# Mutating a helical minibinder against a PTS EIIA domain

A histidine on a β-strand, its polar ring set among phenylalanines and valines, is the most distinctive residue of this binding site. The target is a PTS EIIA type-1 domain-containing protein from Peptostreptococcaceae, and the binder is a 67-residue miniprotein that meets it with two helices. Every structure and binding effect described here is computed rather than measured.

Target sequence: MGLFGFGKKKEKVELKAVVDGIIKDLKNVEDEVFSKGFLGEGLAIVPKSNNFYAPVSGELSSVFPTGHAFGIKTDDGAEVLIHIGIDTVQMNGDGFDLKVEQGQKIKAGNLLVICDIDNIKNKGYKTDTILIITNSDDFPSEQLVTEGSEVKANEVSVISFK

Starting binder: PSEEEDVSMEIFLSKEFRAAIRAVEENSTRRKQRLAKEIIKRLIRFLMGDPGEFEILREEFRELFSQ

A model of the two together, with the target as the first chain:
């Protein structure tokens, strides 16, 4: 019965802020890939610090070697994508200090990566950190925070599953 | 797929995905809309660690949108 506990009563799950920063509604992200919701529902955080944490417990089904993107599959089957910055895969890991590996079990609040956000900005990339539920049709959710709010990583719940 | 394939795949997909999004939003042919939606689904699978046989879809996409 590996990583999934069957037979336990479902409890409401929340996603915590990935990084210290300012909430931006997904529709206002300056990249239509994210802002139009084709990848799922969610929000963005414009980071104010360099430490990026898991928003939820589960399995790291995806860890990009560049350290800019992570996929977490929760015990209930929700698929959570964290994407640091816009087009930042093109940075090829420059300034990303990856702390986890694919297939690893992760708990909310565990460190994923230390990312030099000033380096991202200096290279001309946007730092908007995208938090999306990629199977949101099957896992309806509610945004708990308002655009413009300042949040602290792993302290503030930003999304709740219904 | 290898880690280098994952990086190369996202770079490719960012260009083709934007073309697919526009095809879905523009009243294009039903075949182009269906392929664009499949590309979006495959990008999601790829980002979540399930790359599948993306090269086949990539070639089909090129053929369809080159007409």
């Amino acid at each position: 019965m590996g990583l999934f506990g069957f037979g336990k009563k479902k409890e409401k799950v929340e996603l915590k802020a990935v990084v210290d920063g300012i909430i931006k509604d997904l529709k206002n992200v300056e990249d239509e890939v994210f802002s139009k919701g084709f990848l799922g529902e969610g929000l963005a955080i414009v980071p104010k610090s360099n430490n990026f944490y898991a928003p939820v417990s589960g399995e790291l089904s995806s860890v990009f070697p560049t350290g800019h993107a992570f996929g977490i599959k929760t015990d209930d089957g929700a698929e959570v994508l964290i994407h640091i910055g816009i087009d930042t895969v093109q940075m090829n890991g420059d300034g990303f200090d990856l702390k986890v590996e694919q297939g690893q079990k992760i708990k909310a609040g565990n460190l994923l990566v230390i990312c030099d956000i000033d380096n991202i900005k200096n290279k001309g990339y946007k730092t908007d950190t995208i938090l999306i539920i990629t199977n949101s049709d099957d896992f309806p959710s509610e945004q708990l925070v308002t655009e413009g709010s300042e949040v602290k990583a792993n302290e503030v719940s930003v999304i709740s599953f219904k | 797929p290898s880690e280098e394939e994952d990086v190369s795949m996202e770079i490719f997909l960012s260009k083709e995905f934007r073309a697919a999004i526009r095809a879905v939003e523009e009243n294009s042919t039903r075949r182009k809309q269906r392929l664009a939606k499949e590309i979006i689904k495959r990008l999601i699978r790829f980002l979540m660690g399930d790359p599948g046989e993306f090269e086949i879809l990539r070639e089909e996409f090129r053929e369809l949108f080159s007409q």

That histidine is the target's His83. Each mutant is made from the current lead, the best design so far, and compared with it.

## Aspartate 6 to leucine

The binder's Asp6, in helix 1, only grazes the target's Phe64. Under mutation to leucine, predicted binding is better, and this mutant becomes the current lead. Leu6 rests against target Pro65, whose nonpolar ring probably suits a hydrocarbon neighbor better than a carboxylate.

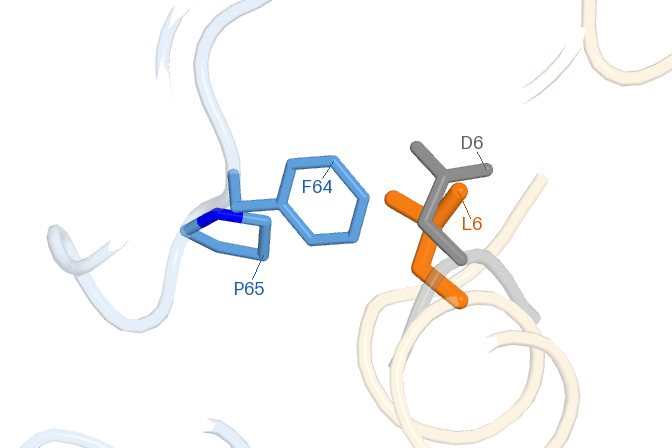
Aspartate 6 to leucine, with the old side chain in gray, the new one in orange, and target Phe64 and Pro65 in blue. The close-ups each come from a single predicted structure, whose polar contacts are dashed; the text follows the consensus of the predictions, so the two can differ.

## Glutamate 3 to serine

One turn earlier, the binder's Glu3 also lies against target Pro65. Modeling suggests that with serine here the binder retains its affinity, and the lead is unchanged. Ser3 still reaches the proline, so this contact seems to need neither length nor charge.

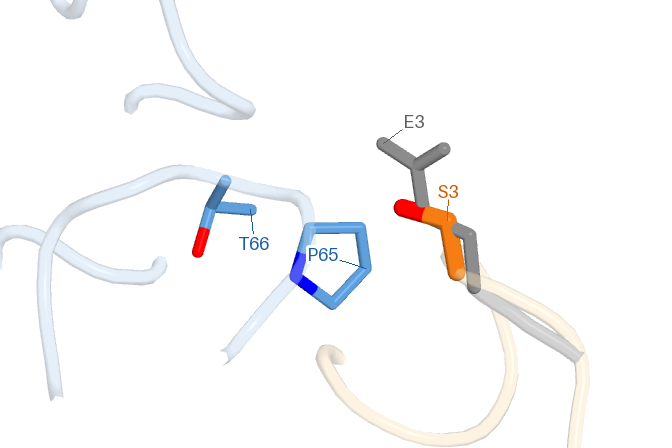
Glutamate 3 to serine, with target Pro65 and Thr66.

## Methionine 48 to lysine

The binder's Met48, at the end of helix 2, nestles among target Gly71, Glu79, Val80, Leu81 and Thr134, while its backbone hydrogen-bonds to target Ser61. According to the prediction, the lysine mutant binds far worse than the current lead. It cannot be placed reliably on the target. Lysine is long and flexible like methionine, but its charged tip is probably costly to withdraw from water, even near Glu79.

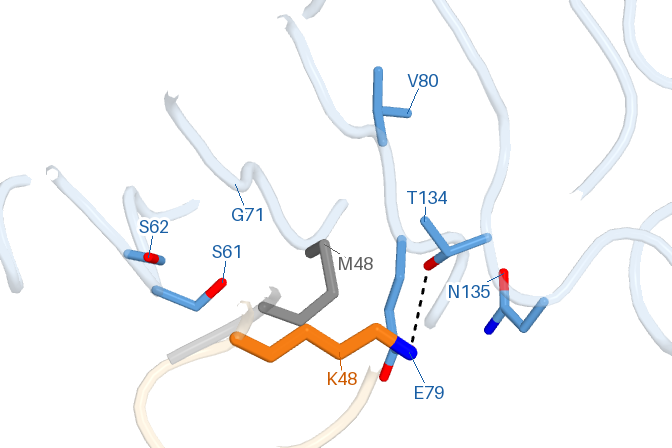
Methionine 48 to lysine, with target Ser61, Gly71, Glu79, Val80 and Thr134.

## Arginine 18 to serine

Arg18, in the binder's helix 1, forms salt bridges with target Asp31 and Asp87 and leans on Glu32 and Val33. The predicted effect of serine here: probably a wash, so the lead keeps arginine. Ser18 makes no lasting contact, and the binder's Leu6 also loses touch with target Pro65. Salt bridges may gain little on balance when water can solvate their charges nearly as well.

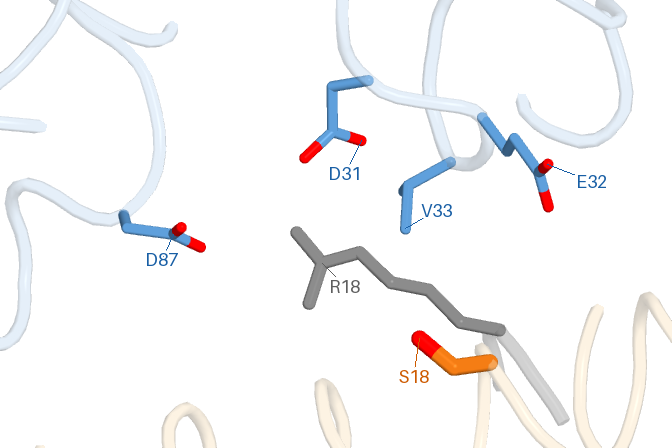
Arginine 18 to serine, with target Asp31, Glu32, Val33 and Asp87.

## Methionine 48 to glutamate

Glutamate now replaces the binder's Met48, which lies along target Glu79, Val80 and Leu81. Under this mutation, computed binding is far worse, and no dependable binding geometry emerges. A carboxylate would likely be poorly solvated here and repelled by Glu79 as well.

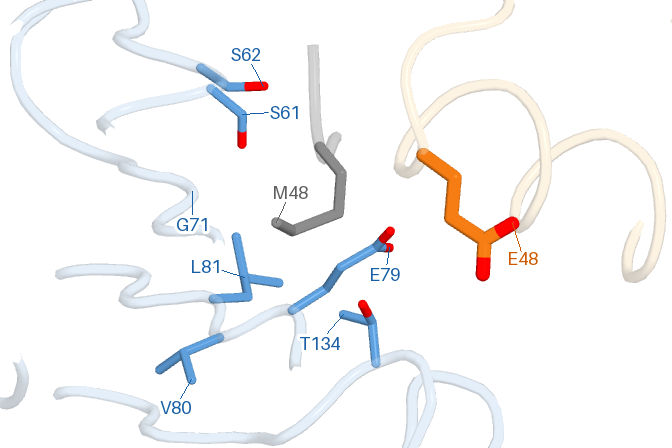
Methionine 48 to glutamate, with target Gly71, Glu79, Val80, Leu81 and Thr134.

## Glutamate 10 to arginine

The binder's Glu10, in helix 1, hydrogen-bonds to target His68 and His83 and fits against Phe64 and Val89. Modeling suggests that upon mutation to arginine the binder loses much of its affinity. Its position on the target becomes uncertain. Glutamate can accept hydrogen bonds from histidines, whereas arginine's longer, positive side chain is a donor and probably cannot substitute.

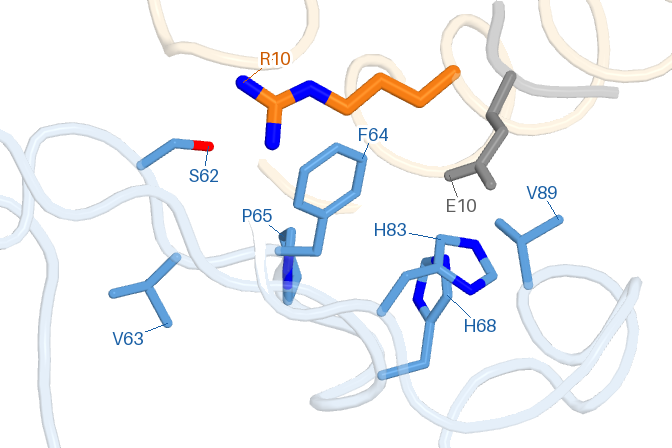
Glutamate 10 to arginine, with target Phe64, His68, His83 and Val89.

## Methionine 48 to histidine

This mutation puts histidine where the binder's Met48 meets the target strands carrying Gly71 and Leu81. According to the prediction, the mutant binds far worse than the current lead, with no trustworthy arrangement of the complex. Histidine can be neutral, so charge alone is unlikely to explain this position. The site seems to need a side chain that is both flexible and nonpolar.

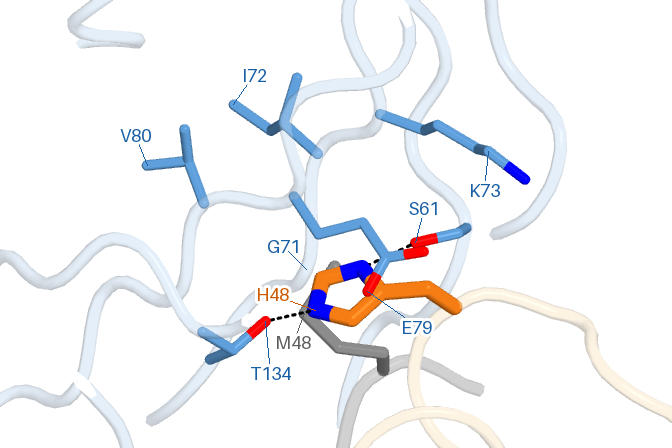
Methionine 48 to histidine, with target Gly71, Lys73, Glu79, Val80 and Thr134.

## Phenylalanine 46 to tyrosine

Phe46, in the binder's helix 2, sits against target Phe64, and tyrosine adds a hydroxyl to its ring. The predicted effect on binding: probable impairment, and a large one. The mutant has no well-defined placement. The hydroxyl might be crowded or lack a hydrogen-bond partner, but the contacts do not explain so large a loss.

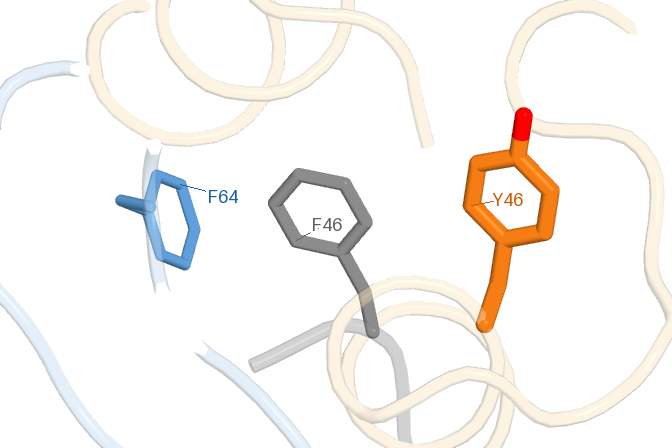
Phenylalanine 46 to tyrosine, overlaid on the earlier design's pose, with target Phe64.

## Valine 7 to aspartate

The binder's Val7, in helix 1, touches target Val89. Under mutation to aspartate, binding is expected to be far worse, and the complex is no longer modeled with confidence. The likely cost is pressing a charged group against a nonpolar side chain that offers nothing in place of water.

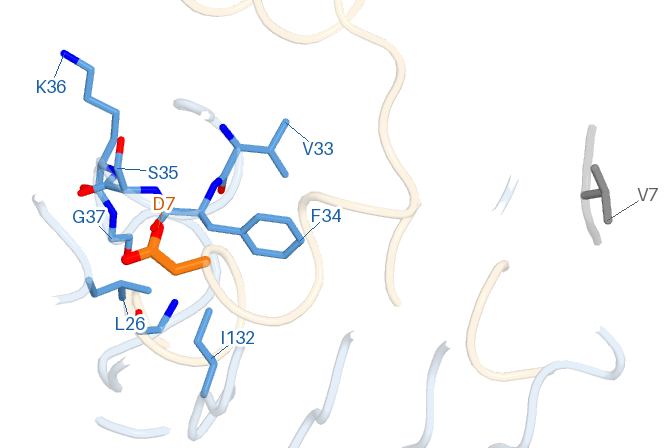
Valine 7 to aspartate, overlaid on the earlier design's pose, with target residues including Val33, Phe34, Ser35 and Lys36.

## Serine 14 to phenylalanine

Ser14, midway along the binder's helix 1, just brushes target Val33. Modeling suggests that upon mutation to phenylalanine the binder gains a great deal of affinity, making this the current lead. Phe14 presses against Val33 and Phe34 on a target helix. The ring probably covers hydrophobic surface that serine is too small to reach.

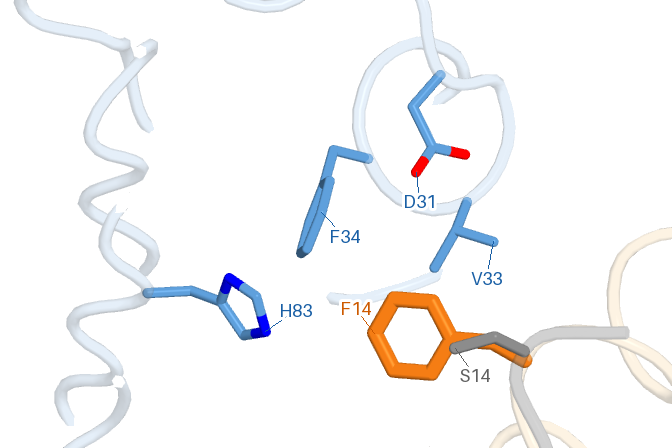
Serine 14 to phenylalanine, with target Asp31, Val33, Phe34 and His83.

## Glutamate 10 to tryptophan

In the new lead, the binder's Glu10 still bonds to target His68 and His83 and touches Phe64 and Val89. According to the prediction, the tryptophan mutant binds far worse than the current lead. No convincing placement is found. Although the indole might suit the nonpolar neighbors, it is bulky and presumably cannot replace the carboxylate's bonds to the histidines.

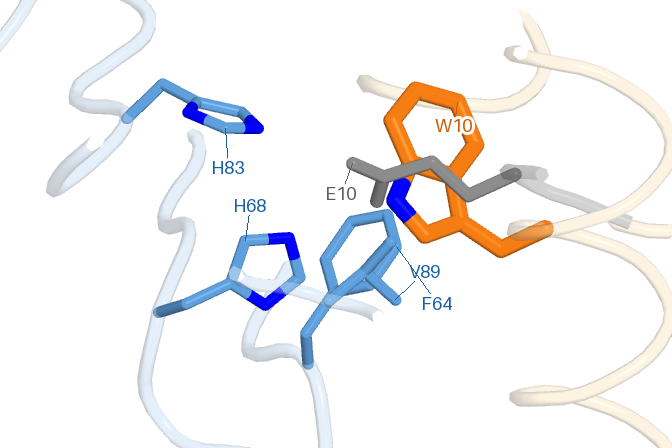
Glutamate 10 to tryptophan, with target Phe64, His68, His83 and Val89.

## Leucine 43 to glutamate

The binder's Leu43, in helix 2, lies against target Leu39. The forecast for glutamate here: probable severe impairment of binding. How this mutant would sit is unclear, but it likely brings an unpaired charge into a hydrophobic part of the interface.

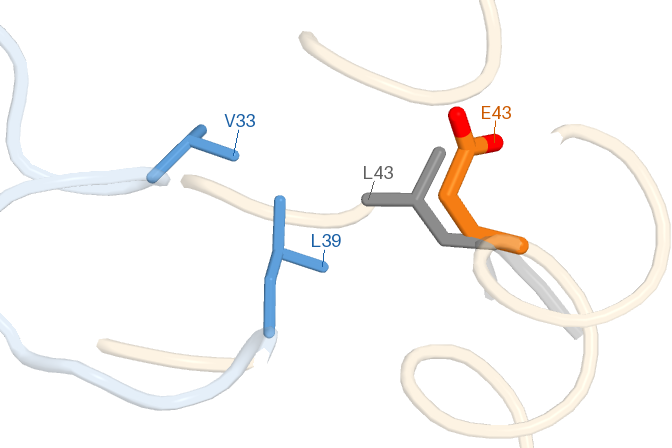
Leucine 43 to glutamate, with target Val33 and Leu39.

## Alanine 36 to phenylalanine

Ala36, in the binder's helix 2, has no consistent contact with the target. Under mutation to phenylalanine, predicted binding is far better, and Phe36 joins Leu6 and Phe14 in the current lead. The new ring reaches Phe38 on a target loop. It probably helps enclose that side chain, which the binder's Phe17, Ile21 and Ile40 also touch.

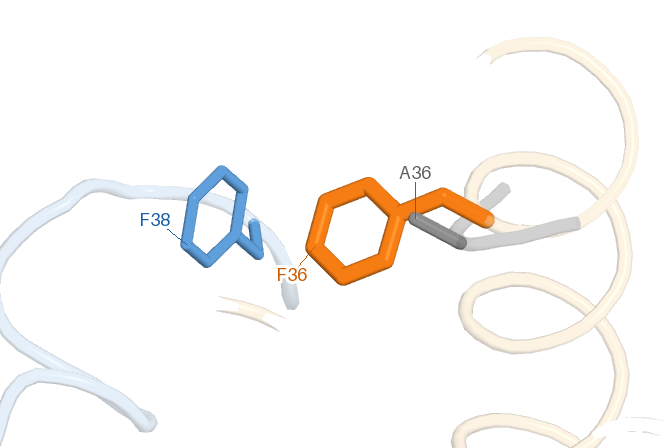
Alanine 36 to phenylalanine, with target Phe38.

## Leucine 43 to phenylalanine

An aromatic ring now replaces the binder's Leu43 beside target Leu39. Modeling suggests that the binder keeps about the same affinity, so leucine stays. Phe43 touches target Val33 as well as Leu39, but binder Arg18 loses its contact with Val33, and binder Arg45 loses its salt bridge to target Glu79. The gains and losses may cancel, and nonpolar character seems to matter more here than exact shape.

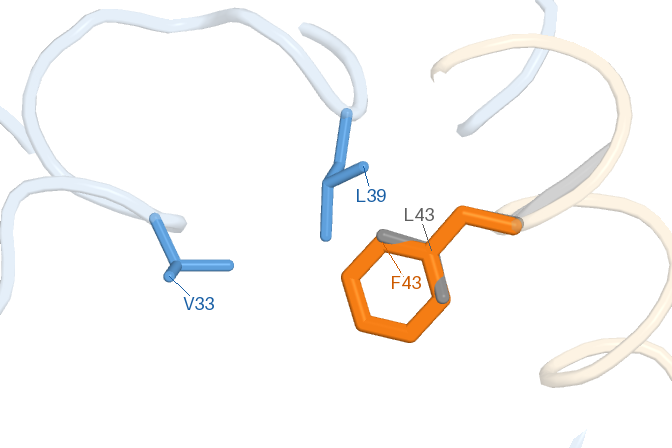
Leucine 43 to phenylalanine, with target Val33 and Leu39.

## Serine 8 to glycine

The binder's Ser8, in helix 1, makes no persistent contact with the target. According to the prediction, the glycine mutant binds about as well as the current lead, which is retained. Gly8 does not engage the target either. Glycine tends to loosen helices, but no such cost is apparent here.

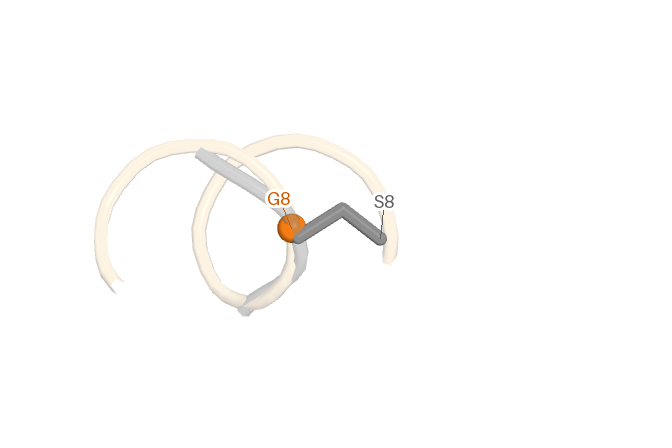
Serine 8 to glycine, with no target residue near enough to be drawn.

## Glutamate 10 to phenylalanine

Phenylalanine takes the place of the binder's Glu10 among target Phe64, His68, His83 and Val89. The computed verdict on binding: probable impairment, by a wide margin. The bound arrangement is again uncertain. Like arginine and tryptophan, phenylalanine is larger than glutamate and lacks its hydrogen-bond acceptors, so both crowding and lost bonds may contribute.

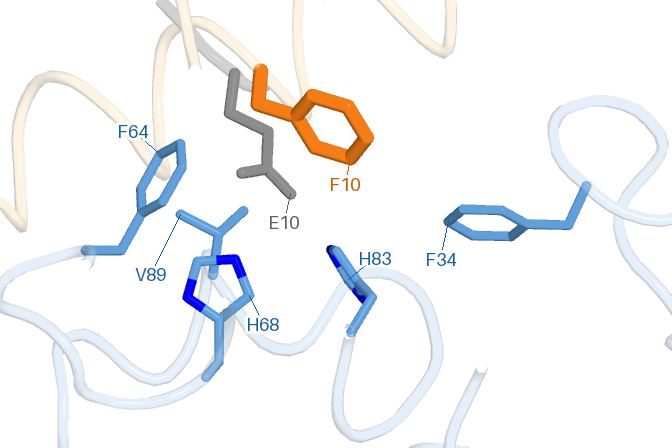
Glutamate 10 to phenylalanine, overlaid on the earlier design's pose, with target Phe34, Phe64, His68, His83 and Val89.

## Glycine 49 to glutamine

The binder's Gly49, in the loop after helix 2, skims target Ser61, Ser62 and Gln102. Under mutation to glutamine, modeled binding is far worse. Gln49 lies against Ser62 and hydrogen-bonds to it and to Gln102, but the backbone bond from binder Met48 to target Ser61 disappears. Glycine often ends a helix with backbone angles that strain other residues, so glutamine may distort this turn at a cost its new bonds cannot repay.

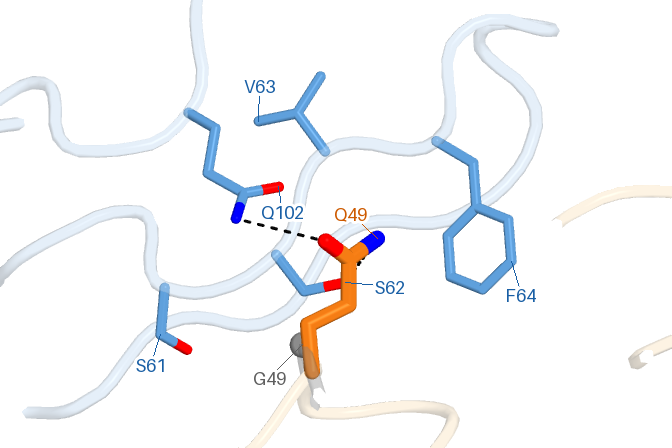
Glycine 49 to glutamine, with target Ser61, Ser62 and Gln102.

## The resulting design

The best design overall carries aspartate 6 to leucine, serine 14 to phenylalanine and alanine 36 to phenylalanine. It is predicted to bind far better than the starting binder, and its interface is modeled with confidence.

Final binder: PSEEELVSMEIFLFKEFRAAIRAVEENSTRRKQRLFKEIIKRLIRFLMGDPGEFEILREEFRELFSQ

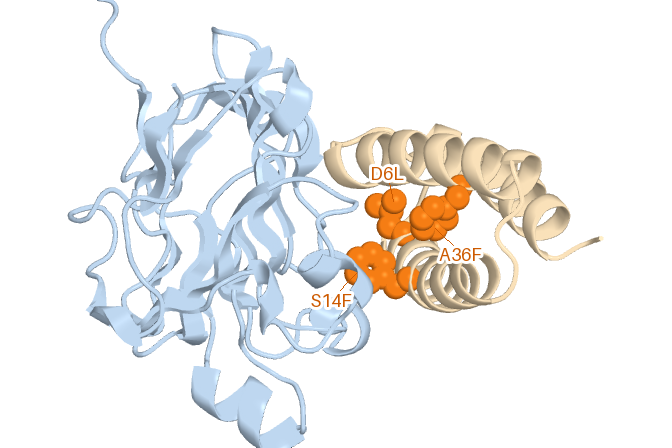
The whole final complex, with the target in pale blue, the binder in pale orange, and side chains that differ from the start as orange spheres.

## What this target wants from a binder

The predictions favor a broad nonpolar face with a glutamate at binder position 10 to meet target His68 and His83. On helix 1, they favor leucine at 6 against target Pro65, valine at 7 against Val89, and phenylalanine at 14 against Val33 and Phe34. On helix 2, they favor phenylalanine at 36 against target Phe38, leucine or phenylalanine at 43 against Leu39, phenylalanine at 46 against Phe64, and methionine at 48 against the strands. Glycine at 49 appears to preserve the neighboring backbone bond to target Ser61.

Binder positions 3, 8 and 18 each tolerate the smaller residue tried there. The predictions argue against acidic residues at 7 and 43, charged or polar replacements at 48, tyrosine at 46, glutamine at 49, and trading the glutamate at 10 for a bulky aromatic or basic side chain.